# A minibinder for a pimeloyl-ACP methyl ester carboxylesterase

The binder covers a surface made of the target's N-terminal strand, the short helix after it, a proline-rich loop and the C-terminal helix. The target is a pimeloyl-ACP methyl ester carboxylesterase from Actinomycetes, and the binder is a 93-residue protein that lays a strand and a long helix against it. Every structure and binding effect described here is a computational prediction, not an experimental finding.

Target sequence: MAGSNGCSTAALLASTAPDRVERLLLAWPATAGDPTMDALARRGLTDRGAPPRSVDALLSGATLRGLSDAEIARLSMPVGVLPALPANPVHQRRTVEALRDLLPHAIELPGCPEPPRRDFAPHLEIFVEAVAAFAA

Starting binder: SITGTMTKDGFVMDFDISDPELLKKLLRSIFTLILEAYDEVLESLSDGSTEAVVTKTGKVDGEDIEVVFSASSKKDEDGNIDIDYTIPVTVRN

Predicted structure:
């Protein structure tokens, strides 16, 4: 299970080493290909001392960061996508829709706010049920 | 086992548990402990602290759970309050 920008890391692992990933759950995927969000992410990485070439590679991608839509579309393992509810500038609905278009076999799980947000608490049981069912 | 570290930027958690009923119980406990720890962190930061560390533990069917919620508050370049956090989660018996 991966959340936010961790979705890009996990999808890259699944693309490069598919035998190591039995199932891929992408929760609240962080939106790539938005100039405002990408500029904020670039600033954060640069301030933490990331080399410019590494930043360019990490911010590449139209749907997820650091991999192409073609690389996403080649994922063959079971994929689940759990949207942010409500959607927000970091976790846009268009990223979830793009993932579903690229991955016809992917299932959409019930959306919720990203923890530790307090408005996550009412969703806890639905979230736990859905994640456990997908991971089993 | 379940392992991972949550930050405000994202996380990857690896689930190595095939029993769906045990996995549900563990996930429920983990996220309950995260939410409880967050409430305590926010209370500490509201009292004027710039850093807070809250450790929560639990036990589910002989599995030991540890959640360590580390947070700091700082002003950004524009003077806005920004909270960074790191939440290592460990489940083992």
């Amino acid at each position: 299970m991966a959340g936010s920008n961790g979705c890009s890391t996990a999808a890259l692992l699944a693309s490069t080493a598919p035998d190591r990933v039995e199932r891929l759950l992408l929760a609240w995927p962080a939106t790539a290909g938005d100039p405002t969000m990408d500029a904020l992410a670039r600033r954060g990485l640069t301030d933490r001392g990331a080399p410019p070439r590494s930043v360019d590679a990490l911010l590449s991608g139209a749907t997820l960061r650091g991999l192409s839509d073609a690389e996403i579309a080649r994922l063959s393992m079971p994929v689940g996508v759990l949207p942010a509810l409500p959607a927000n500038p970091v976790h846009q609905r268009r990223t979830v829709e793009a993932l579903r278009d690229l991955l016809p076999h992917a299932i959409e799980l019930p959306g919720c706010p990203e923890p530790p947000r307090r408005d996550f608490a009412p969703h806890l049981e639905i979230f736990v049920e859905a994640v456990a069912a997908f991971a089993a | 086992s379940i392992t991972g570290t949550m930050t405000k930027d994202g996380f990857v958690m690896d689930f190595d548990i095939s029993d769906p009923e045990l996995l549900k119980k563990l996930l429920r406990s983990i996220f309950t402990l995260i939410l409880e720890a967050y409430d305590e962190v926010l209370e500490s930061l509201s009292d004027g602290s710039t850093e807070a560390v809250v450790t929560k533990t639990g036990k589910v069917d002989g599995e030991d759970i540890e959640v360590v919620f580390s947070a700091s508050s700082k002003k950004d370049e524009d003077g806005n309050i920004d909270i960074d956090y790191t939440i290592p989660v460990t489940v083992r018996n």

Each step makes substitutions in the working design, the best binder so far, and is judged against it.

## The proline loop and the N-terminal strand

What do I34L, in the binder's helix, F69V, in its sheet, and E77G, in a loop, do together? Predicted binding is unchanged, and the starting binder remains the working design. Binder I34 only grazes target P116, whereas leucine rests against it. Meanwhile, the small valine at 69 loses the hold that phenylalanine had on the same proline. The gain may offset the loss. Position 77 has no lasting contact in either form.

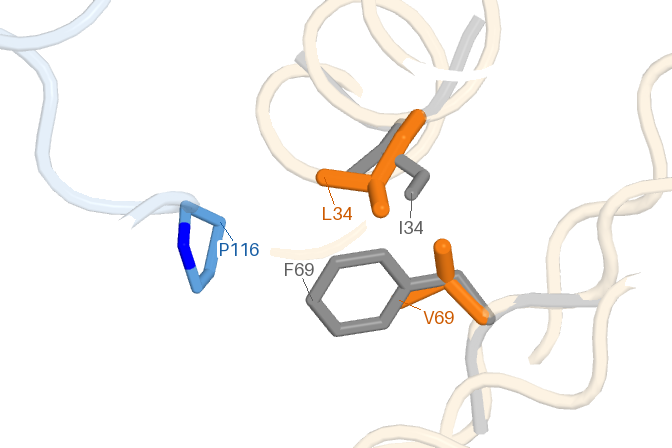
I34L and F69V beside target P116, with old side chains in gray, new ones in orange and target residues in blue. The close-ups each come from a single predicted structure, whose polar contacts are dashed; the text counts only contacts that most of the models share.

How does the design respond to F11M, on the strand that pairs with the target, and D39E, in the helix? It ranks better and becomes the working design. Methionine keeps the backbone hydrogen bond to target G3 and packs against target M1, G3 and W28, though it misses A2 in this model. Glutamate preserves the salt bridge to target R118. Elsewhere, binder M6 gains target P115 and binder F31 gains target M1, while binder V12 leaves target T9. A flexible methionine may let its neighbors settle closer, but neither substitution is isolated.

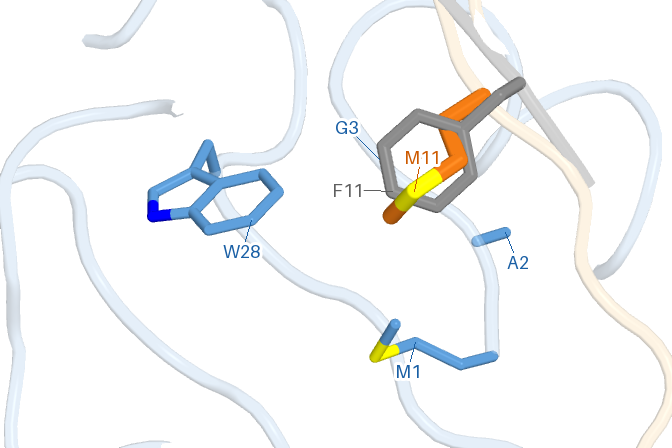
F11M with target M1, A2, G3 and W28.

What if M11F restores the ring, alongside G4L in the adjacent strand and Y38F in the helix? The combination is predicted to be neutral and is set aside. Binder F11 recovers target A2, and binder F38 adds target R117 to its contact with P116, while position 4 stays out of contact. Among other shifts, binder F31 loses target M1. Phenylalanine at 11 is evidently acceptable in this company, which cautions against crediting methionine alone for the earlier gain.

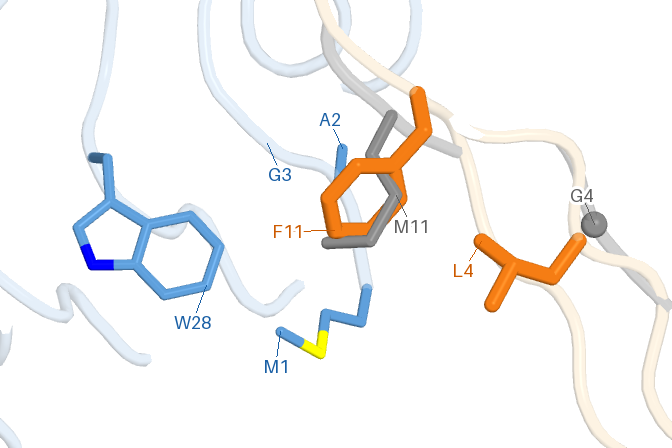
M11F and G4L, shown with target M1, A2, G3 and W28.

What follows from the larger side chains of L27Y, in the helix, and F69W, in the sheet? The design ranks far lower, and both are dropped. Tyrosine keeps leucine's contacts with target V128 and V131 and adds M1, while tryptophan still covers target P116. However, binder F15 loses target M1 and V131, and binder L23 loses target A132. The tyrosine may crowd its neighbors off the surface, although the tryptophan could share the blame.

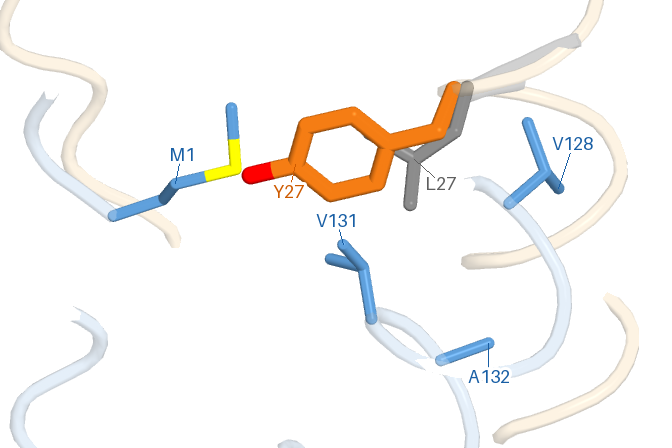
L27Y with target M1, V128, V131 and A132.

## Along the paired strands

How do G10S, V12L and F15I, all on the binder's pairing strand, affect it? Predicted affinity increases, and all three enter the working design. Serine rests on target N5, which glycine only brushed. Leucine extends valine's contact with target G6 to T9. Isoleucine keeps target M1 but gives up V131, and binder M13 now packs on M1 too. Fuller coverage of the target's short helix is a plausible cause, though the credit belongs to the group.

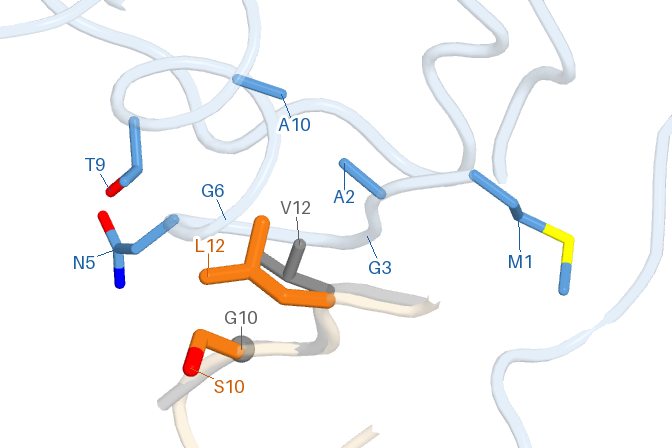
V12L and G10S with target M1, A2, G3, N5, G6, T9 and A10.

What happens with S10A on that strand and E39D in the helix? Predicted binding is unchanged, so the working design stays. Alanine sits against target N5 as serine did, suggesting that the hydroxyl is dispensable. The shorter aspartate loses the salt bridge to target R118, with no apparent net cost.

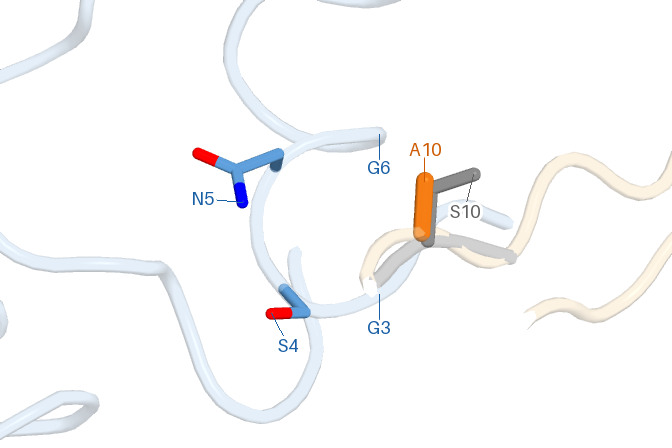
S10A with target G3, S4, N5 and G6.

What is the effect of D9K, in the loop before the strand, with F31G and E39D in the helix? The set is predicted to be strongly deleterious and is discarded. Lysine retains hydrogen bonds to target N5 but loses the one to S4, and it cannot form aspartate's salt bridge with target R48. Glycine removes a ring that touched target M1, P115, F120 and F127, leaving only a glancing contact with L124. It also tends to destabilize helices. Binder D39 still pairs with target R118 and was tolerated in the previous step, so suspicion falls on D9K, F31G or both.

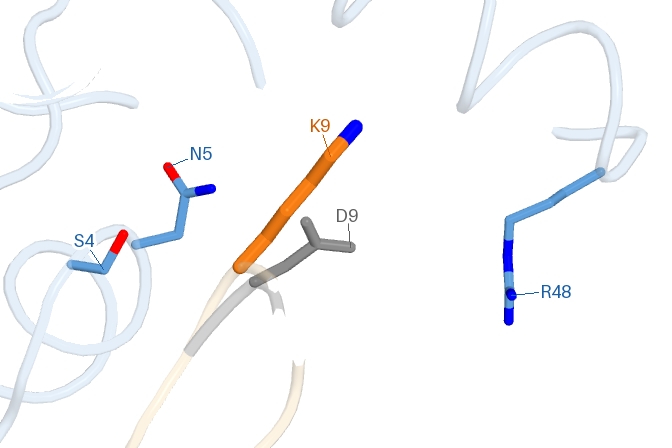
D9K with target S4, N5 and R48.

What does L12D do by itself on the pairing strand? The design ranks worse, and leucine is retained. Binder L12 lies over target G6 and T9, whereas aspartate abandons both and scarcely reaches target M1. This patch offers a carboxylate no positive partner, so it probably prefers a nonpolar side chain such as valine or leucine.

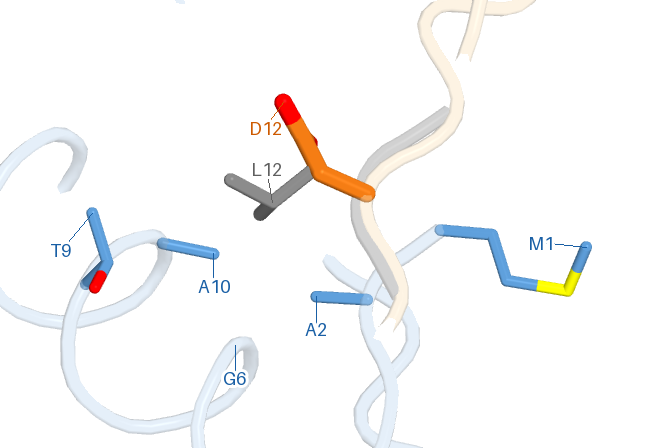
L12D with target M1, A2, G6, T9 and A10.

And M11Y, one position back? Predicted binding is greatly reduced, so methionine stays. Tyrosine keeps target G3 and W28, reaches E114 and P115, and hydrogen-bonds to the P115 backbone. Yet it leaves target M1 and A2, and binder M13, I15 and F31 all lose M1 as well. Since phenylalanine can be accommodated here, the likely problem is the added hydroxyl, which may shift the ring and disrupt the cluster around target M1. The new hydrogen bond does not make up for the damage.

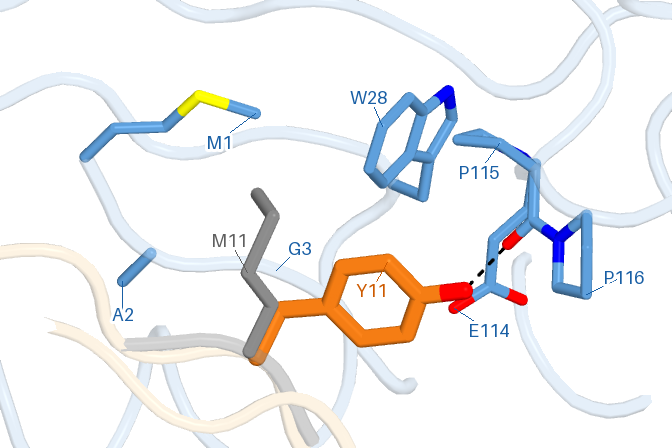
M11Y with target M1, A2, G3, W28, E114, P115 and P116.

## The binder's helix and the sheet beside it

How does R28Y, midway along the binder's helix, fare? It is predicted to be neutral, and arginine is kept. Binder R28 packs against target E125 and V128 and forms a salt bridge with E125. Tyrosine gives up E125 and lies on target L124 and V128 instead. Nonpolar packing seems able to stand in for the charge pair.

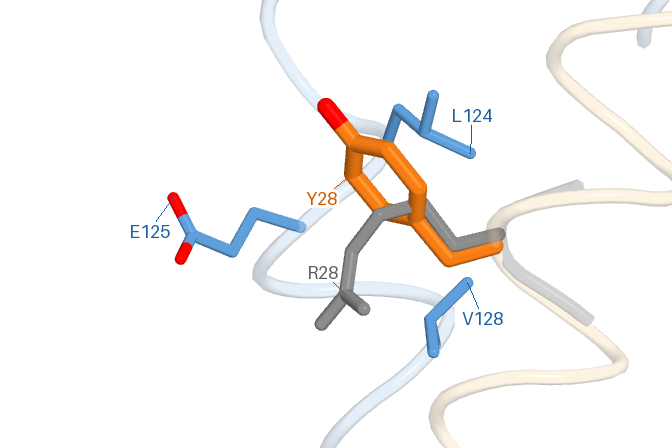
R28Y with target L124, E125 and V128.

What about K24E, L27R and R28Q together on that helix face? The design ranks far worse and is not carried forward. No reliable bound arrangement is predicted, so the new contacts cannot be read. Previously, binder K24 lay against target V128, E129 and A132, binder L27 against V128 and V131, and binder R28 against E125 and V128. An acid near target E129 may be repelled, and arginine would put a charge against the valines. Either could contribute, as could the glutamine.

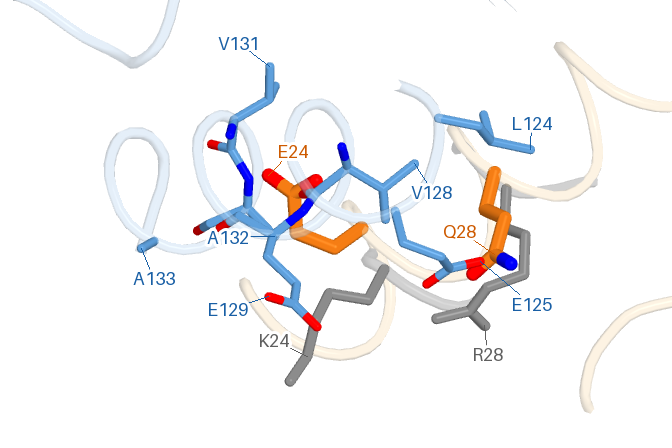
R28Q and K24E, laid onto the earlier design's pose, with target L124, E125, V128, E129, V131, A132 and A133.

What comes of Y85V, in the binder's sheet? Predicted affinity decreases, and tyrosine remains. Its ring rests on target P116, which valine does not steadily reach. Binder F69 also loses that proline, and binder P20 loses target A136. Aromatic rings pack well against proline, and this one may also help position its neighbor.

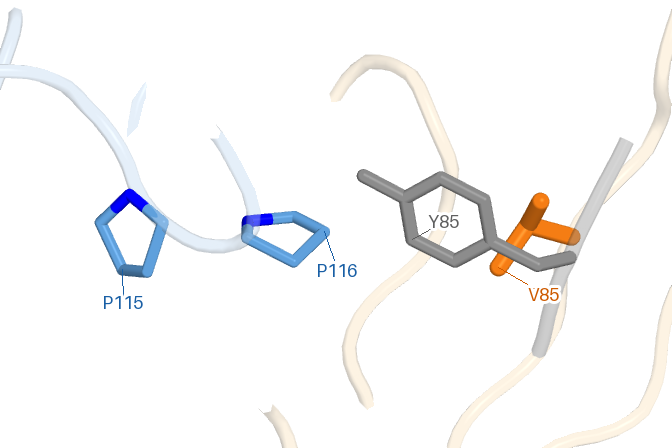
Y85V with target P115 and P116.

What do the helix substitutions R28H and E39K do as a pair? Predicted binding is unchanged, and neither is adopted. Histidine packs on target L124 and V128 and replaces the salt bridge to E125 with a hydrogen bond. Lysine loses the salt bridge to target R118 and makes no lasting contact. Together with the earlier neutral results at these positions, this suggests that neither charge pair is essential.

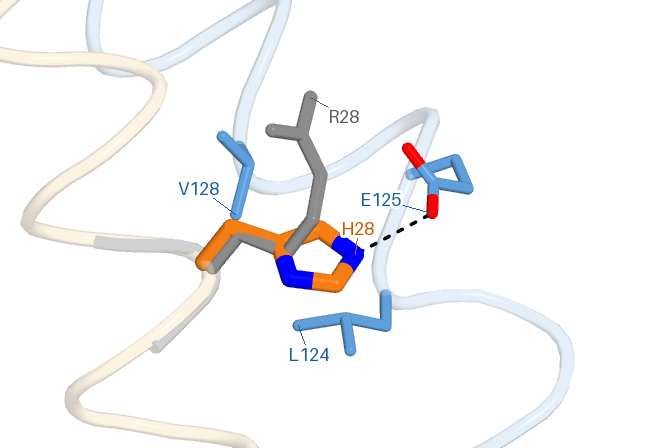
R28H with target L124, E125 and V128.

How does P20E, at the start of the binder's helix, compare? It ranks higher and joins the working design. Proline touched only target A136, while glutamate lies along target A132, A133 and A136. Binder L23 gains target A135 and A136, and binder L27 gains A132. No salt bridge appears, so the benefit probably comes from a closer fit between this end of the helix and the target's alanine-rich C-terminus.

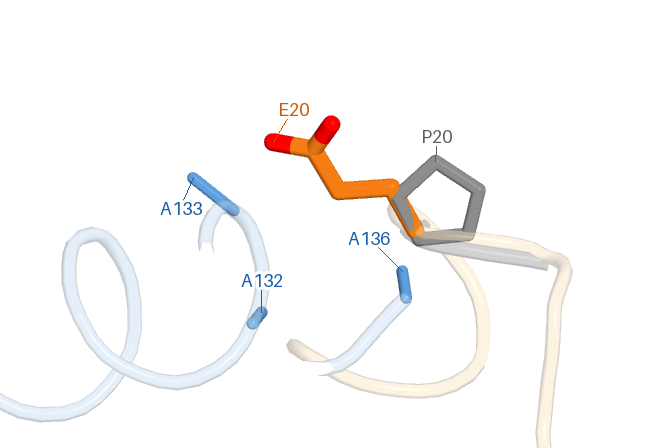
P20E with target A132, A133 and A136.

## Across the sheet and helix

What results from M6W and M11F in the sheet, plus R28E in the helix? Predicted affinity decreases sharply, and the working design stands. Binder M6 packed on target P115, but tryptophan only skims target W28, E114 and P115. Binder F11 lacks methionine's contact with target W28, and binder I15 and F31 lose target M1. Binder E28 keeps target V128 but trades the salt bridge for a like charge near E125. Neighboring bulky rings may crowd each other and the acids may repel, but these effects cannot be separated.

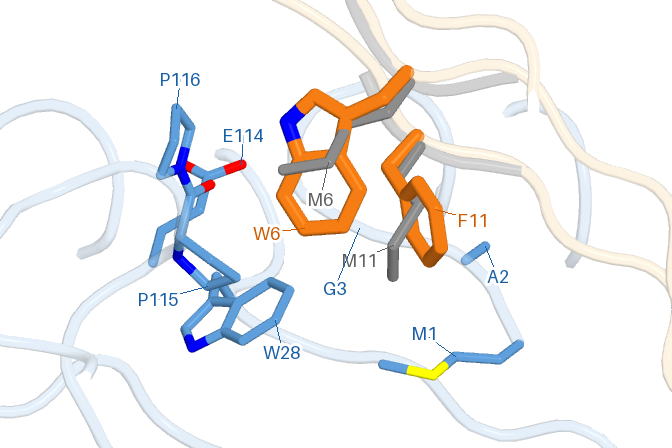
M11F and M6W with target M1, A2, G3, W28, E114, P115 and P116.

What do I83P, in a binder loop, and T90D, in the following strand, bring? The pair is predicted to be beneficial, and both are carried forward. Neither position contacts the target steadily, before or after. Binder S10 exchanges packing on target N5 for a hydrogen bond to the target G6 backbone, but that bond also appears in poorly ranked variants. The contacts do not explain this gain.

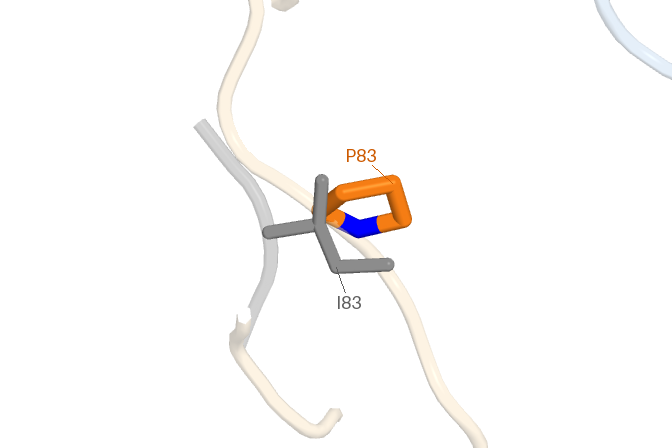
Close-up of I83P, with no target residue near enough to be drawn.

How do L23F and Y38L, toward opposite ends of the helix, perform? The design ranks much lower, and both are rejected. Phenylalanine keeps target A132 and A135 but swaps A136 for V131. Leucine keeps target P116 and adds R117. Although binder K24 gains a salt bridge to target E129 and binder I34 gains P116, binder I15, E20 and L27 lose target A135, A133 and A132, respectively. The ring may wedge the helices apart, but losing the aromatic residue at 38 could also matter.

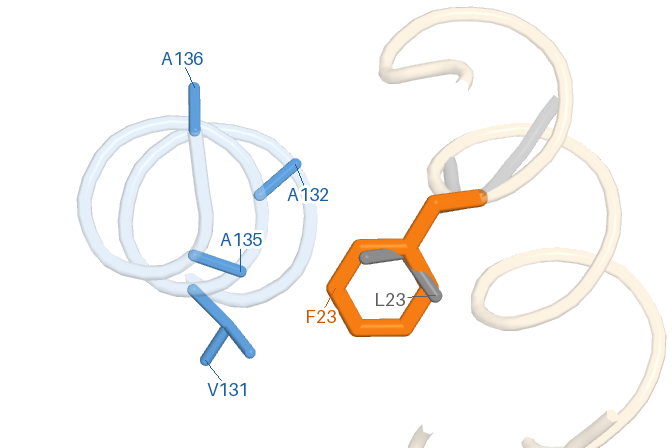
L23F with target V131, A132, A135 and A136.

## The whole interface

The best design carries G10S, F11M, V12L, F15I, P20E, D39E, I83P and T90D. It ranks far better than the start, and its interface is predicted with confidence.

Final binder: SITGTMTKDSMLMDIDISDEELLKKLLRSIFTLILEAYEEVLESLSDGSTEAVVTKTGKVDGEDIEVVFSASSKKDEDGNIDPDYTIPVDVRN

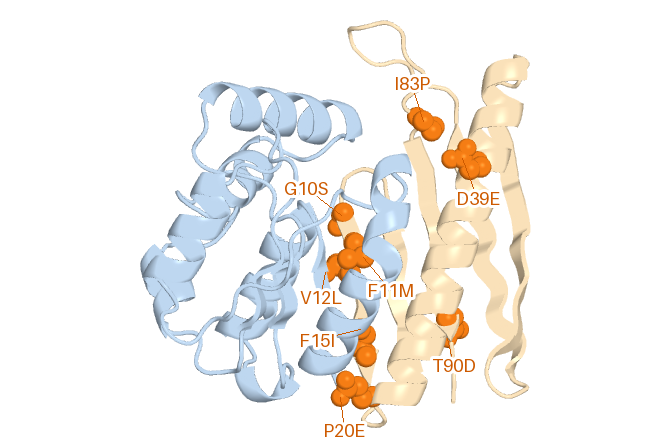
The final complex, with the target in pale blue, the binder in pale orange and side chains that differ from the start as orange spheres.

The predictions favor a binder strand whose positions 11 and 13 pair with the backbone of target G3 and M1, with binder M11, M13, I15 and F31 enclosing the M1 side chain. Position 11 suits methionine, and sometimes phenylalanine, but not tyrosine. Position 12 wants a nonpolar side chain over target G6 and T9, rather than an acid.

Along the target's C-terminal helix, the predictions favor binder E20 with leucines at 23 and 27. At target P116, they favor binder Y85, accompanied by L35, Y38 and F69. Binder positions 28 and 39 are more permissive, and their salt bridges appear optional.

Other cautions rest on combined substitutions and are less certain. It looks safest to keep binder D9 facing target R48, retain the ring at 31, and avoid bulky aromatics at 6, 23 and 27, a charge at 27, and acids at 24 or 28 near the target's glutamates.